# Fitting a Nanobody to an ETS Domain, One Change at a Time

The target is an ETS domain-containing protein from the leech Helobdella robusta, and the binder is a nanobody, a single antibody domain that makes contact mainly through three loops, CDR1 to CDR3. ETS domains are best known for binding DNA.

Target sequence: GCSGQIQLWQFLLELLSDAGNSNFISWEGDGGEFKLVDPDEVARKWGEKKSKPNMNYDKLSRALRYYYDKNIMAKVQGKRYAYKFDFVGLAQALQPPSTNG

Starting nanobody: QVQLQESGGGVVGPGGSLRLACAFSGRTDGIIIIAWFRQTPGEERDFVAAITIKIGGPSYGDFVEGRFTITRDNAKNTVNLQMNFLKPEDTADYYCAAIARVSPTRFSAYWGQGTQVTVSS

In silico complex, binder last:
């Protein structure tokens, strides 16, 4: 569900894991780089996932900016609608907690 | 769950080559990305290379400088790292990691145990 578990970066990775979504989102270029081929459709799907019918690309892109400081992804400069996952940050963010184990 | 096993490490002279393999098993249908990292004692892990399982190209750390190539072998459920023109500073433990979907809304990272690469001068 929608109990606040899914984050936007996880949702984007979910979409990218299915080649059937290549019409509106696809991996591109270097490993980790992807493009919102149809940014309005990506935003609409995100809105459906979060039950936010007024979601649009402007709001989605603002949410993506928070990831730049967290080492999860970055904006690809000079390319419209292109972003790149930071695999170091992702792997670290997904590690099991080690303090109790 | 996903299990990873590295192999192919060893000792080689400067300028030599090694081919590392990361074999993955278990619930492999959720794997999105396989990556290689390396670590020397007392230092943080360095990103070496990553490849997406589907469409998309590989990514490499800056220090690779075109010397390494990451590829998939679908027949063997492995991801390989071809390392050429090895230098003493490439000496490290090399780890593979998988980023995999474990439920409709969750991803997890899995790590192998590592394989030692030593480039002796």
């Amino acid at each position: 569900g929608c109990s606040g578990q899914i984050q936007l970066w996880q949702f984007l990775l979910e979409l990218l894991s299915d080649a059937g979504n290549s019409n509106f989102i696809s991996w591109e270029g270097d490993g980790g780089e992807f493009k919102l081929v149809d940014p309005d459709e990506v935003a609409r799907k995100w809105g459906e996932k979060k039950s936010k019918p007024n979601m649009n690309y402007d709001k989605l892109s603002r949410a993506l900016r928070y990831y730049y400081d967290k080492n999860i992804m970055a904006k690809v400069q000079g390319k419209r609608y292109a972003y790149k996952f930071d695999f170091v940050g992702l792997a670290q963010a997904l590690q099991p907690p080690s303090t109790n184990g | 769950q996903v299990q990873l096993q590295e192999s192919g490490g060893g000792v080689v002279g400067p300028g030599g080559s090694l081919r590392l393999a990361c074999a993955f098993s278990g619930r492999t249908d959720g794997i999105i990305i396989i990556a290689w990292f390396r670590q020397t004692p007392g230092e943080e892990r360095d990103f070496v290379a990553a490849i997406t399982i589907k469409i998309g190209g590989p990514s490499y750390g800056d220090f690779v400088e075109g010397r390494f190539t990451i590829t998939r072998d679908n027949a063997k459920n492995t991801v390989n790292l071809q390392m050429n023109f090895l230098k003493p500073e490439d000496t490290a433990d090399y780890y593979c990691a998988a980023i995999a979907r474990v439920s409709p809304t969750r991803f997890s990272a899995y790590w192998g145990q590592g394989t030692q690469v030593t480039v002796s001068s």

Residues are numbered sequentially along each chain as shown. The structures and outcomes described here are all computed; none was measured, however plausible they look.

In the starting model, the nanobody sat against a largely hydrophobic surface. Its CDR3 residues I99, F107 and A109 lay against helical target residues, L94 among them, and R101 hydrogen-bonded to target S17. From CDR1, I32 met target L13 and I33 met target F87. From CDR2, A50 touched F87, T52 touched target W27 and S59 touched target G31. Framework residues F37, F47 and W111 completed the contact. This design was the first current lead.

## 1. Step 1: R101D/F107P

Both mutations fell in CDR3. R101 hydrogen-bonded to target S17, while F107 filled a spot beside target Q10, L13, E14 and L94. The calculation put the double mutant level with the current lead, which was kept. D101 now hydrogen-bonded to target Q10, and P107 touched W9 and Q10; T105 lost its contact with target I6. One polar contact replacing another may have helped to offset the smaller side chain at 107.

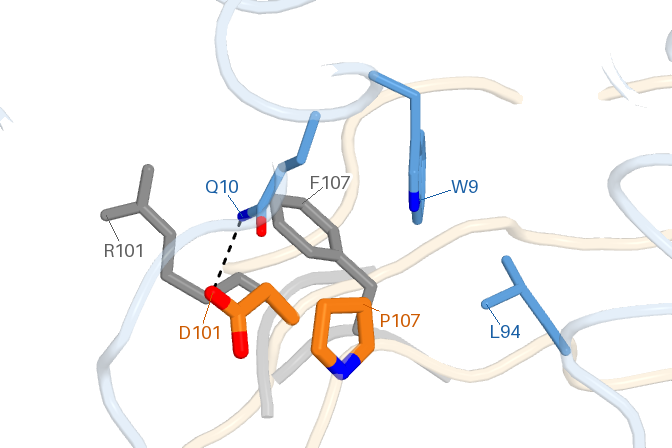
R101D/F107P, with the old side chains in gray, the new ones in orange and target residues W9, Q10 and L94 in blue. These views use one predicted model apiece and draw its polar contacts as dashes; the text follows the consensus of the predictions, so the two can differ.

## 2. Step 2: K54R

K54, in CDR2, only grazed target S17. Its replacement by arginine made no real difference to the prediction, and the lead stayed in place. R54 had no lasting contact with the target. Both side chains are positively charged and neither was held at the interface, which probably explains the small effect.

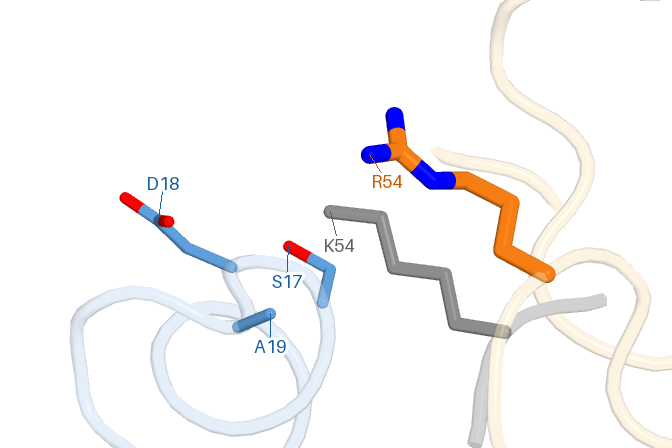
K54R near target residues S17, D18 and A19.

## 3. Step 3: K54Q/I55E

These neighbors in CDR2 both sat at the margin: K54 brushed target S17 and I55 brushed target W27. The pair ranked about equal to the current lead, so neither mutation was carried forward. Q54 lightly touched S17 and A19, and E55 rested against A19. Weak contacts had been exchanged for others, with little apparent consequence.

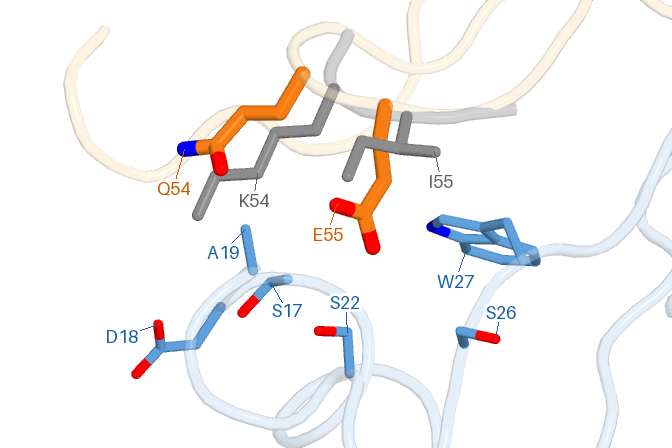
K54Q/I55E near target residues S17, D18, A19, S22, S26 and W27.

## 4. Step 4: G57D/P104F

G57 in CDR2 had no steady contact with the target, and P104 in CDR3 only skimmed target E14. Together the mutations were computed to be neither favorable nor unfavorable, and the lead was unchanged. D57 came just within reach of target W27, while F104 still only skimmed E14. The larger side chains had found little new surface to hold.

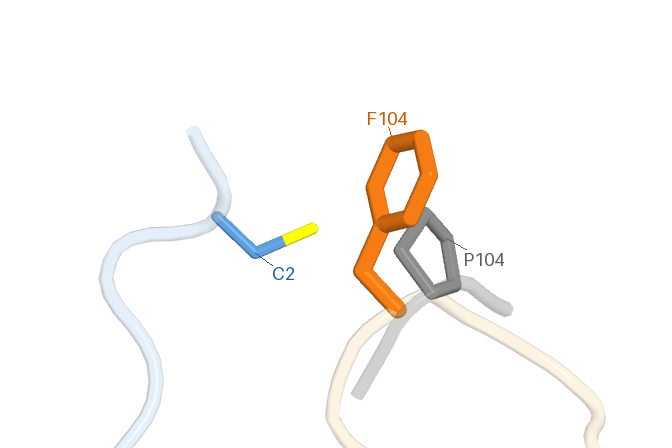
P104F, from the G57D/P104F pair, near target residue C2.

## 5. Step 5: R101V/P104M

Here R101, the partner of target S17, became valine, and P104, at the edge near target E14, became methionine. The pair was disfavored by the calculation, and the lead stood. The model gave no reliable placement for the variant, so its new contacts cannot be read. One likely factor is that valine's side chain cannot hydrogen-bond, whereas arginine's and aspartate's can; the share owed to P104M is unknown.

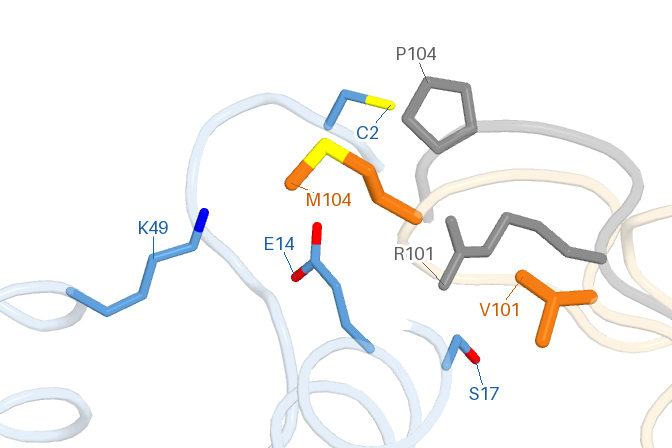
R101V/P104M near target residues C2, E14, S17 and K49.

## 6. Step 6: S108D

S108, in CDR3, made only slight contact with target L94. Changing it alone to aspartate left the predicted ranking essentially where it was, and the lead was retained. D108 touched L94 just as lightly. A side chain so little engaged probably has little influence, even when it gains a charge.

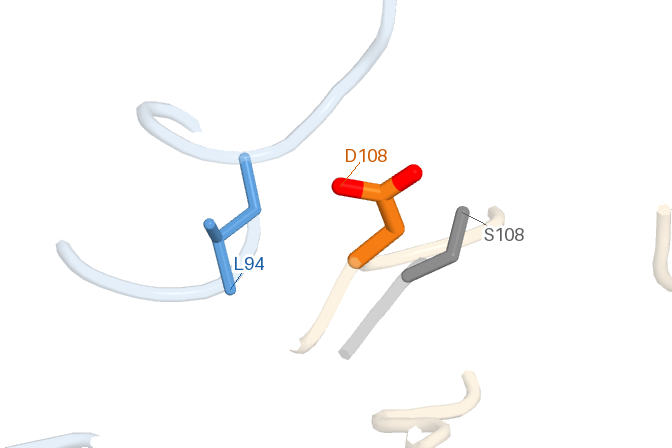
S108D near target residue L94.

## 7. Step 7: R101K/A109I

R101 still hydrogen-bonded to target S17, and A109, also in CDR3, touched target L94 with its small methyl group. The modelled interaction became much stronger with both mutations, and the double mutant became the current lead. K101 formed a salt bridge with target E14, and I109 reached A91 as well as L94. Opposite charges and a larger hydrophobic side chain are both reasonable explanations, but the two effects were not separated.

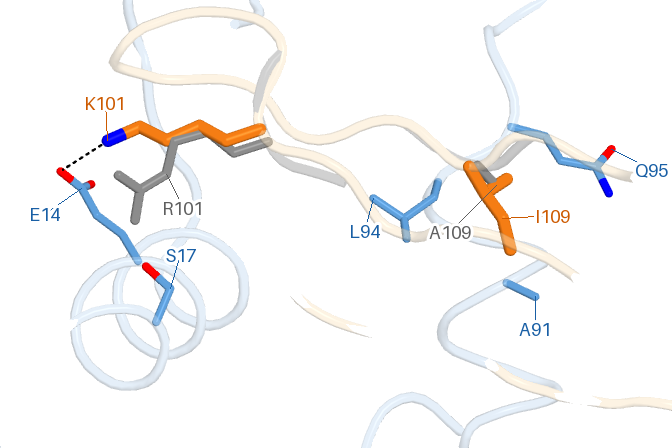
R101K/A109I near target residues E14, S17, A91, L94 and Q95.

## 8. Step 8: I33T/F107Q

In the new lead, I33 of CDR1 lay against target W27 and F87, and F107 of CDR3 against target Q10, L13 and E14. Replacing both with polar residues sent the design far behind in the prediction, and it was dropped. No trustworthy pose emerged, so the new contacts are unknown. Threonine and glutamine are probably less at home beside hydrophobic residues such as L13 and F87, though the blame cannot be divided.

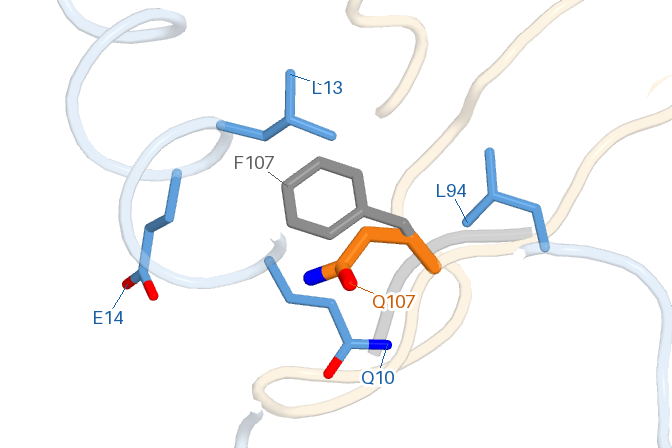
F107Q, from the I33T/F107Q pair, near target residues Q10, L13, E14 and L94.

## 9. Step 9: T52I/F107M

T52 in CDR2 rested on target W27; F107 kept its place over target Q10, L13 and E14. This pair came out ahead in the prediction and became the current lead. I52 still met W27, and M107 touched the same three residues as phenylalanine had. The contact lists therefore do not explain the gain, though isoleucine's more hydrophobic side chain may suit the tryptophan better.

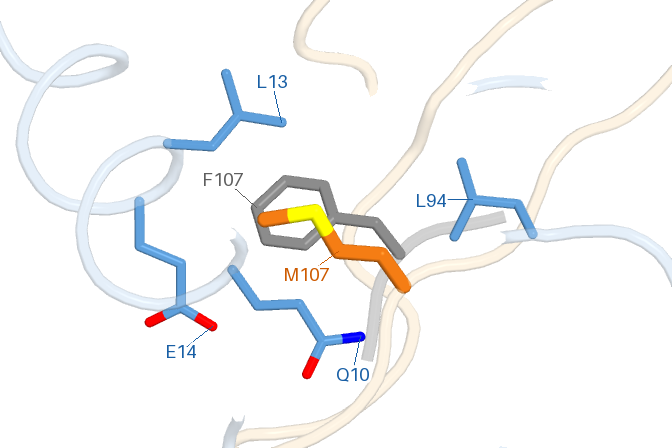
F107M, from the T52I/F107M pair, near target residues Q10, L13, E14 and L94.

## 10. Step 10: R106S/I109Y

R106 only grazed target C2, while I109 packed against target A91 and L94. With both changed, the design ranked lower, and the lead was not replaced. S106 now grazed E14, and Y109 touched L90, A91 and L94, but I99 lost its contact with L94. The bulkier tyrosine may have crowded its neighbor, so more contact at one position need not help the whole.

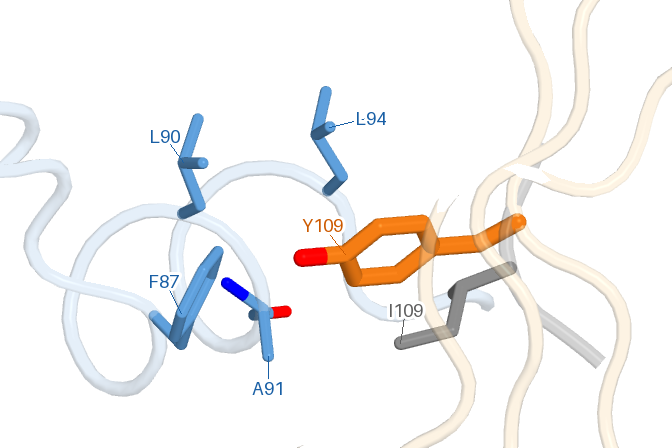
I109Y, from the R106S/I109Y pair, near target residues F87, L90, A91 and L94.

## 11. Step 11: I52Y/S59H

Both mutations lay in CDR2, where I52 met target W27 and S59 met target G31. The modelled interaction got weaker, and the lead was kept. Yet Y52 still touched W27, and H59 met G31, G32 and F87, with a side-chain hydrogen bond to the backbone of G32. The contacts do not account for this result, and they show that an added hydrogen bond is no guarantee of a better prediction.

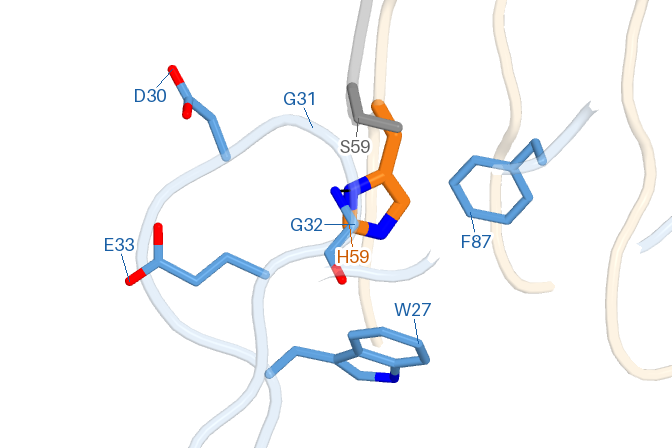
S59H, from the I52Y/S59H pair, near target residues W27, D30, G31, G32, E33 and F87.

## 12. Step 12: S59Y/R106I

S59 again began against target G31, and R106 again skimmed target C2. This time the calculation saw no meaningful change, and the lead remained. Y59 touched D30 as well as G31, while I106 had no steady contact. The extra reach of tyrosine brought no predicted benefit in this pairing.

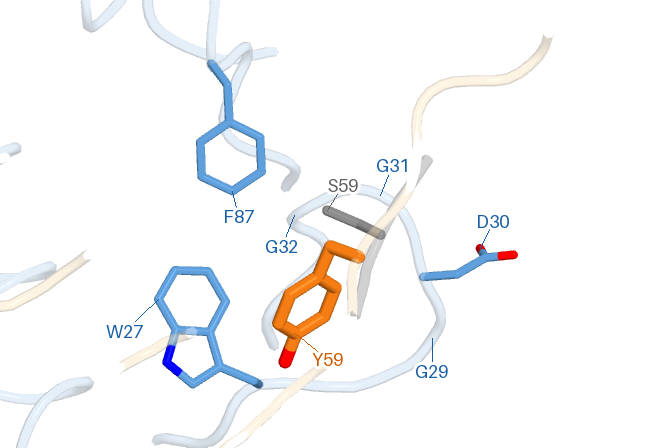
S59Y, from the S59Y/R106I pair, near target residues W27, G29, D30, G31, G32 and F87.

## 13. Step 13: G57H

G57, in CDR2, still had no steady contact with the target. Its change to histidine, made alone, was strongly favored by the calculation and gave a new current lead. H57 packed on target W27, where glycine had no side chain to offer; contact between the two aromatic rings is a likely source of the gain. Nearby, I52 also reached S17, I33 met L13 and T105 met Q5, while I32 lost S17.

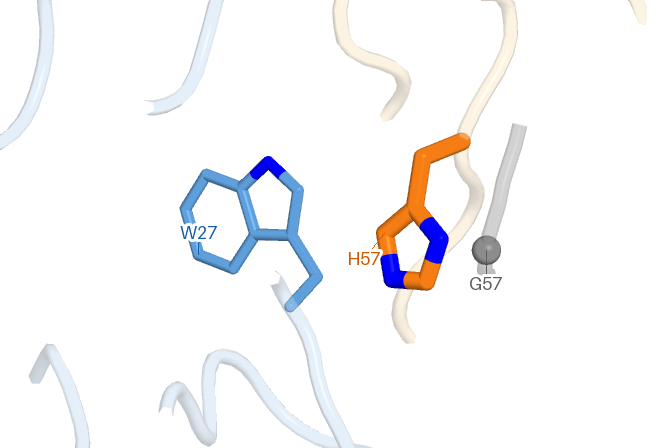
G57H near target residue W27.

## 14. Step 14: A50M/H57Y

A50 touched target F87, and H57 now covered target W27. The double mutant ranked level with the lead and was not adopted. M50 reached both W27 and F87, and Y57 kept W27 while its side chain hydrogen-bonded to the backbone of G29. S59 exchanged packing on G31 for hydrogen bonds to D30 and the G31 backbone, but I99 lost L90. Gains and losses may have cancelled, and tyrosine, also aromatic, still suited W27.

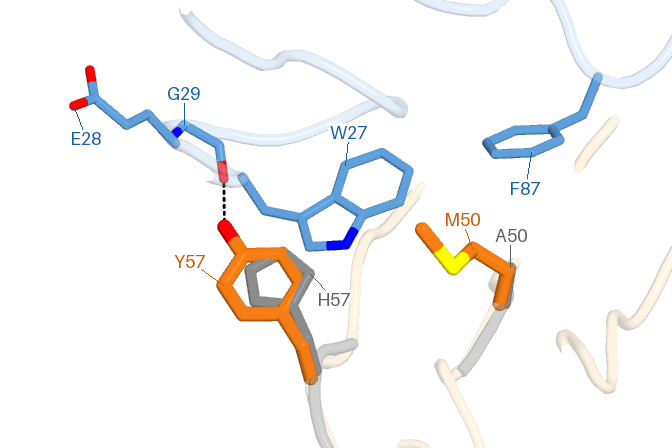
A50M/H57Y near target residues W27, E28, G29 and F87.

## 15. Step 15: I33F

I33, in CDR1, now packed against target L13. Phenylalanine there was predicted to do no better and no worse, so isoleucine stayed. F33 touched F87 in addition to L13, and S59 gained F87, but I99 lost L90. One hydrophobic side chain had replaced another, which fits the small effect.

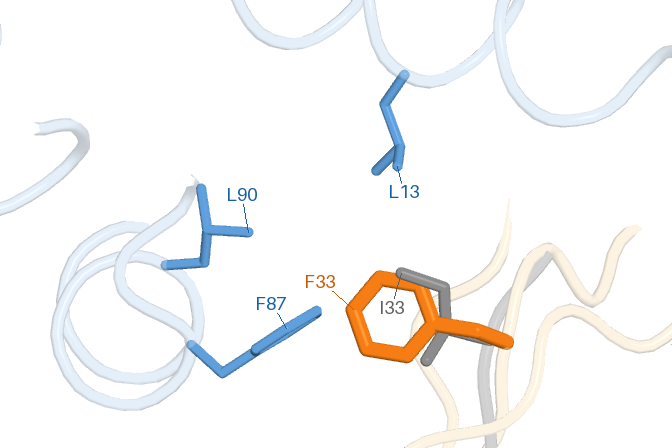
I33F near target residues L13, F87 and L90.

## 16. Step 16: I52V/P58M

I52 packed on target S17 and W27, and P58, also in CDR2, brushed target D30. The prediction barely separated this pair from the lead, which was retained. V52 kept both contacts and M58 still brushed D30. Elsewhere, I32 exchanged L13 for S17, and M107 lost W9. Valine is only slightly smaller than isoleucine and just as nonpolar, so a similar result is unsurprising.

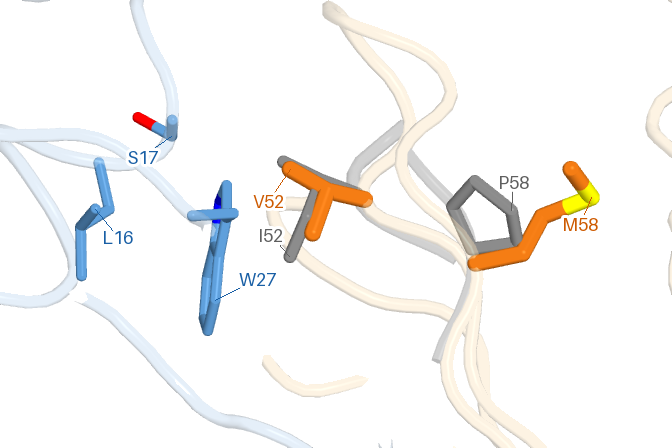
I52V/P58M near target residues L16, S17 and W27.

## 17. Step 17: I33V/S103N

I33 still packed on target L13, while S103 in CDR3 only brushed target Q10. The two mutations together matched the lead in the calculation without displacing it. V33 held on to L13, and N103 had no steady contact. Another nonpolar side chain at 33 appears to have been tolerated.

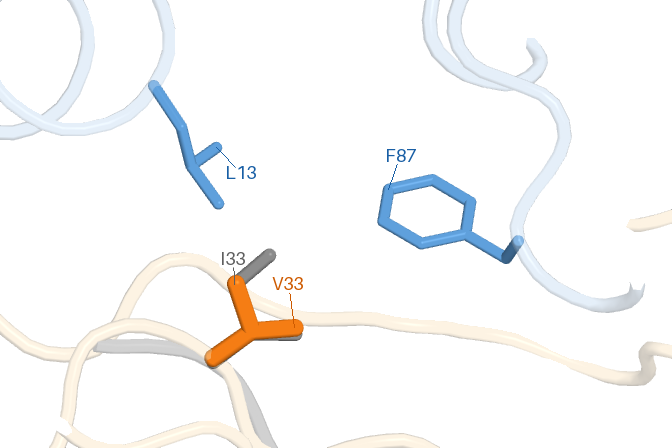
I33V, from the I33V/S103N pair, near target residues L13 and F87.

## The final design

The best design overall was the lead from step 13, carrying T52I, G57H, R101K, F107M and A109I. It is computed to be far more favorable than the start, although its real binding is unknown.

Final nanobody: QVQLQESGGGVVGPGGSLRLACAFSGRTDGIIIIAWFRQTPGEERDFVAAIIIKIGHPSYGDFVEGRFTITRDNAKNTVNLQMNFLKPEDTADYYCAAIAKVSPTRMSIYWGQGTQVTVSS

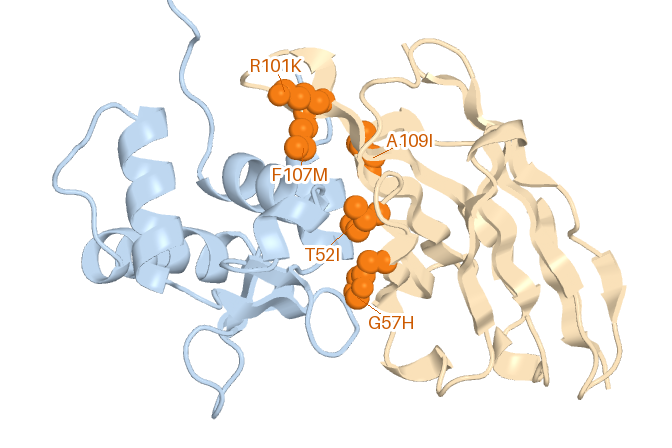
The whole final complex, with the target in pale blue, the nanobody in pale orange and the side chains that differ from the start as orange spheres.

## What this target wants from a binder

The predictions favor a binder that covers the target's hydrophobic helical surface and also holds W27. The clearest lesson is at binder position 57, where histidine alone brought a large predicted gain; tyrosine held level with it when paired with A50M, so an aromatic ring seems to suit W27. At 52, isoleucine and valine look suitable, while tyrosine fell behind alongside S59H.

Position 33 favors a nonpolar side chain facing L13 and F87. At 107, methionine serves well beside L13, and polar replacements at 33 and 107 together were strongly disfavored. Position 109 favors a mid-sized hydrophobic residue against A91 and L94; tyrosine ranked lower, though only in combination. At 101, lysine can pair with E14, but its benefit was never separated from that of A109I.

Positions 54 and 108 mattered little in the changes tried. The predictions advise against giving up polar contact at 101, placing polar groups in the hydrophobic center, or counting contacts as proof of improvement.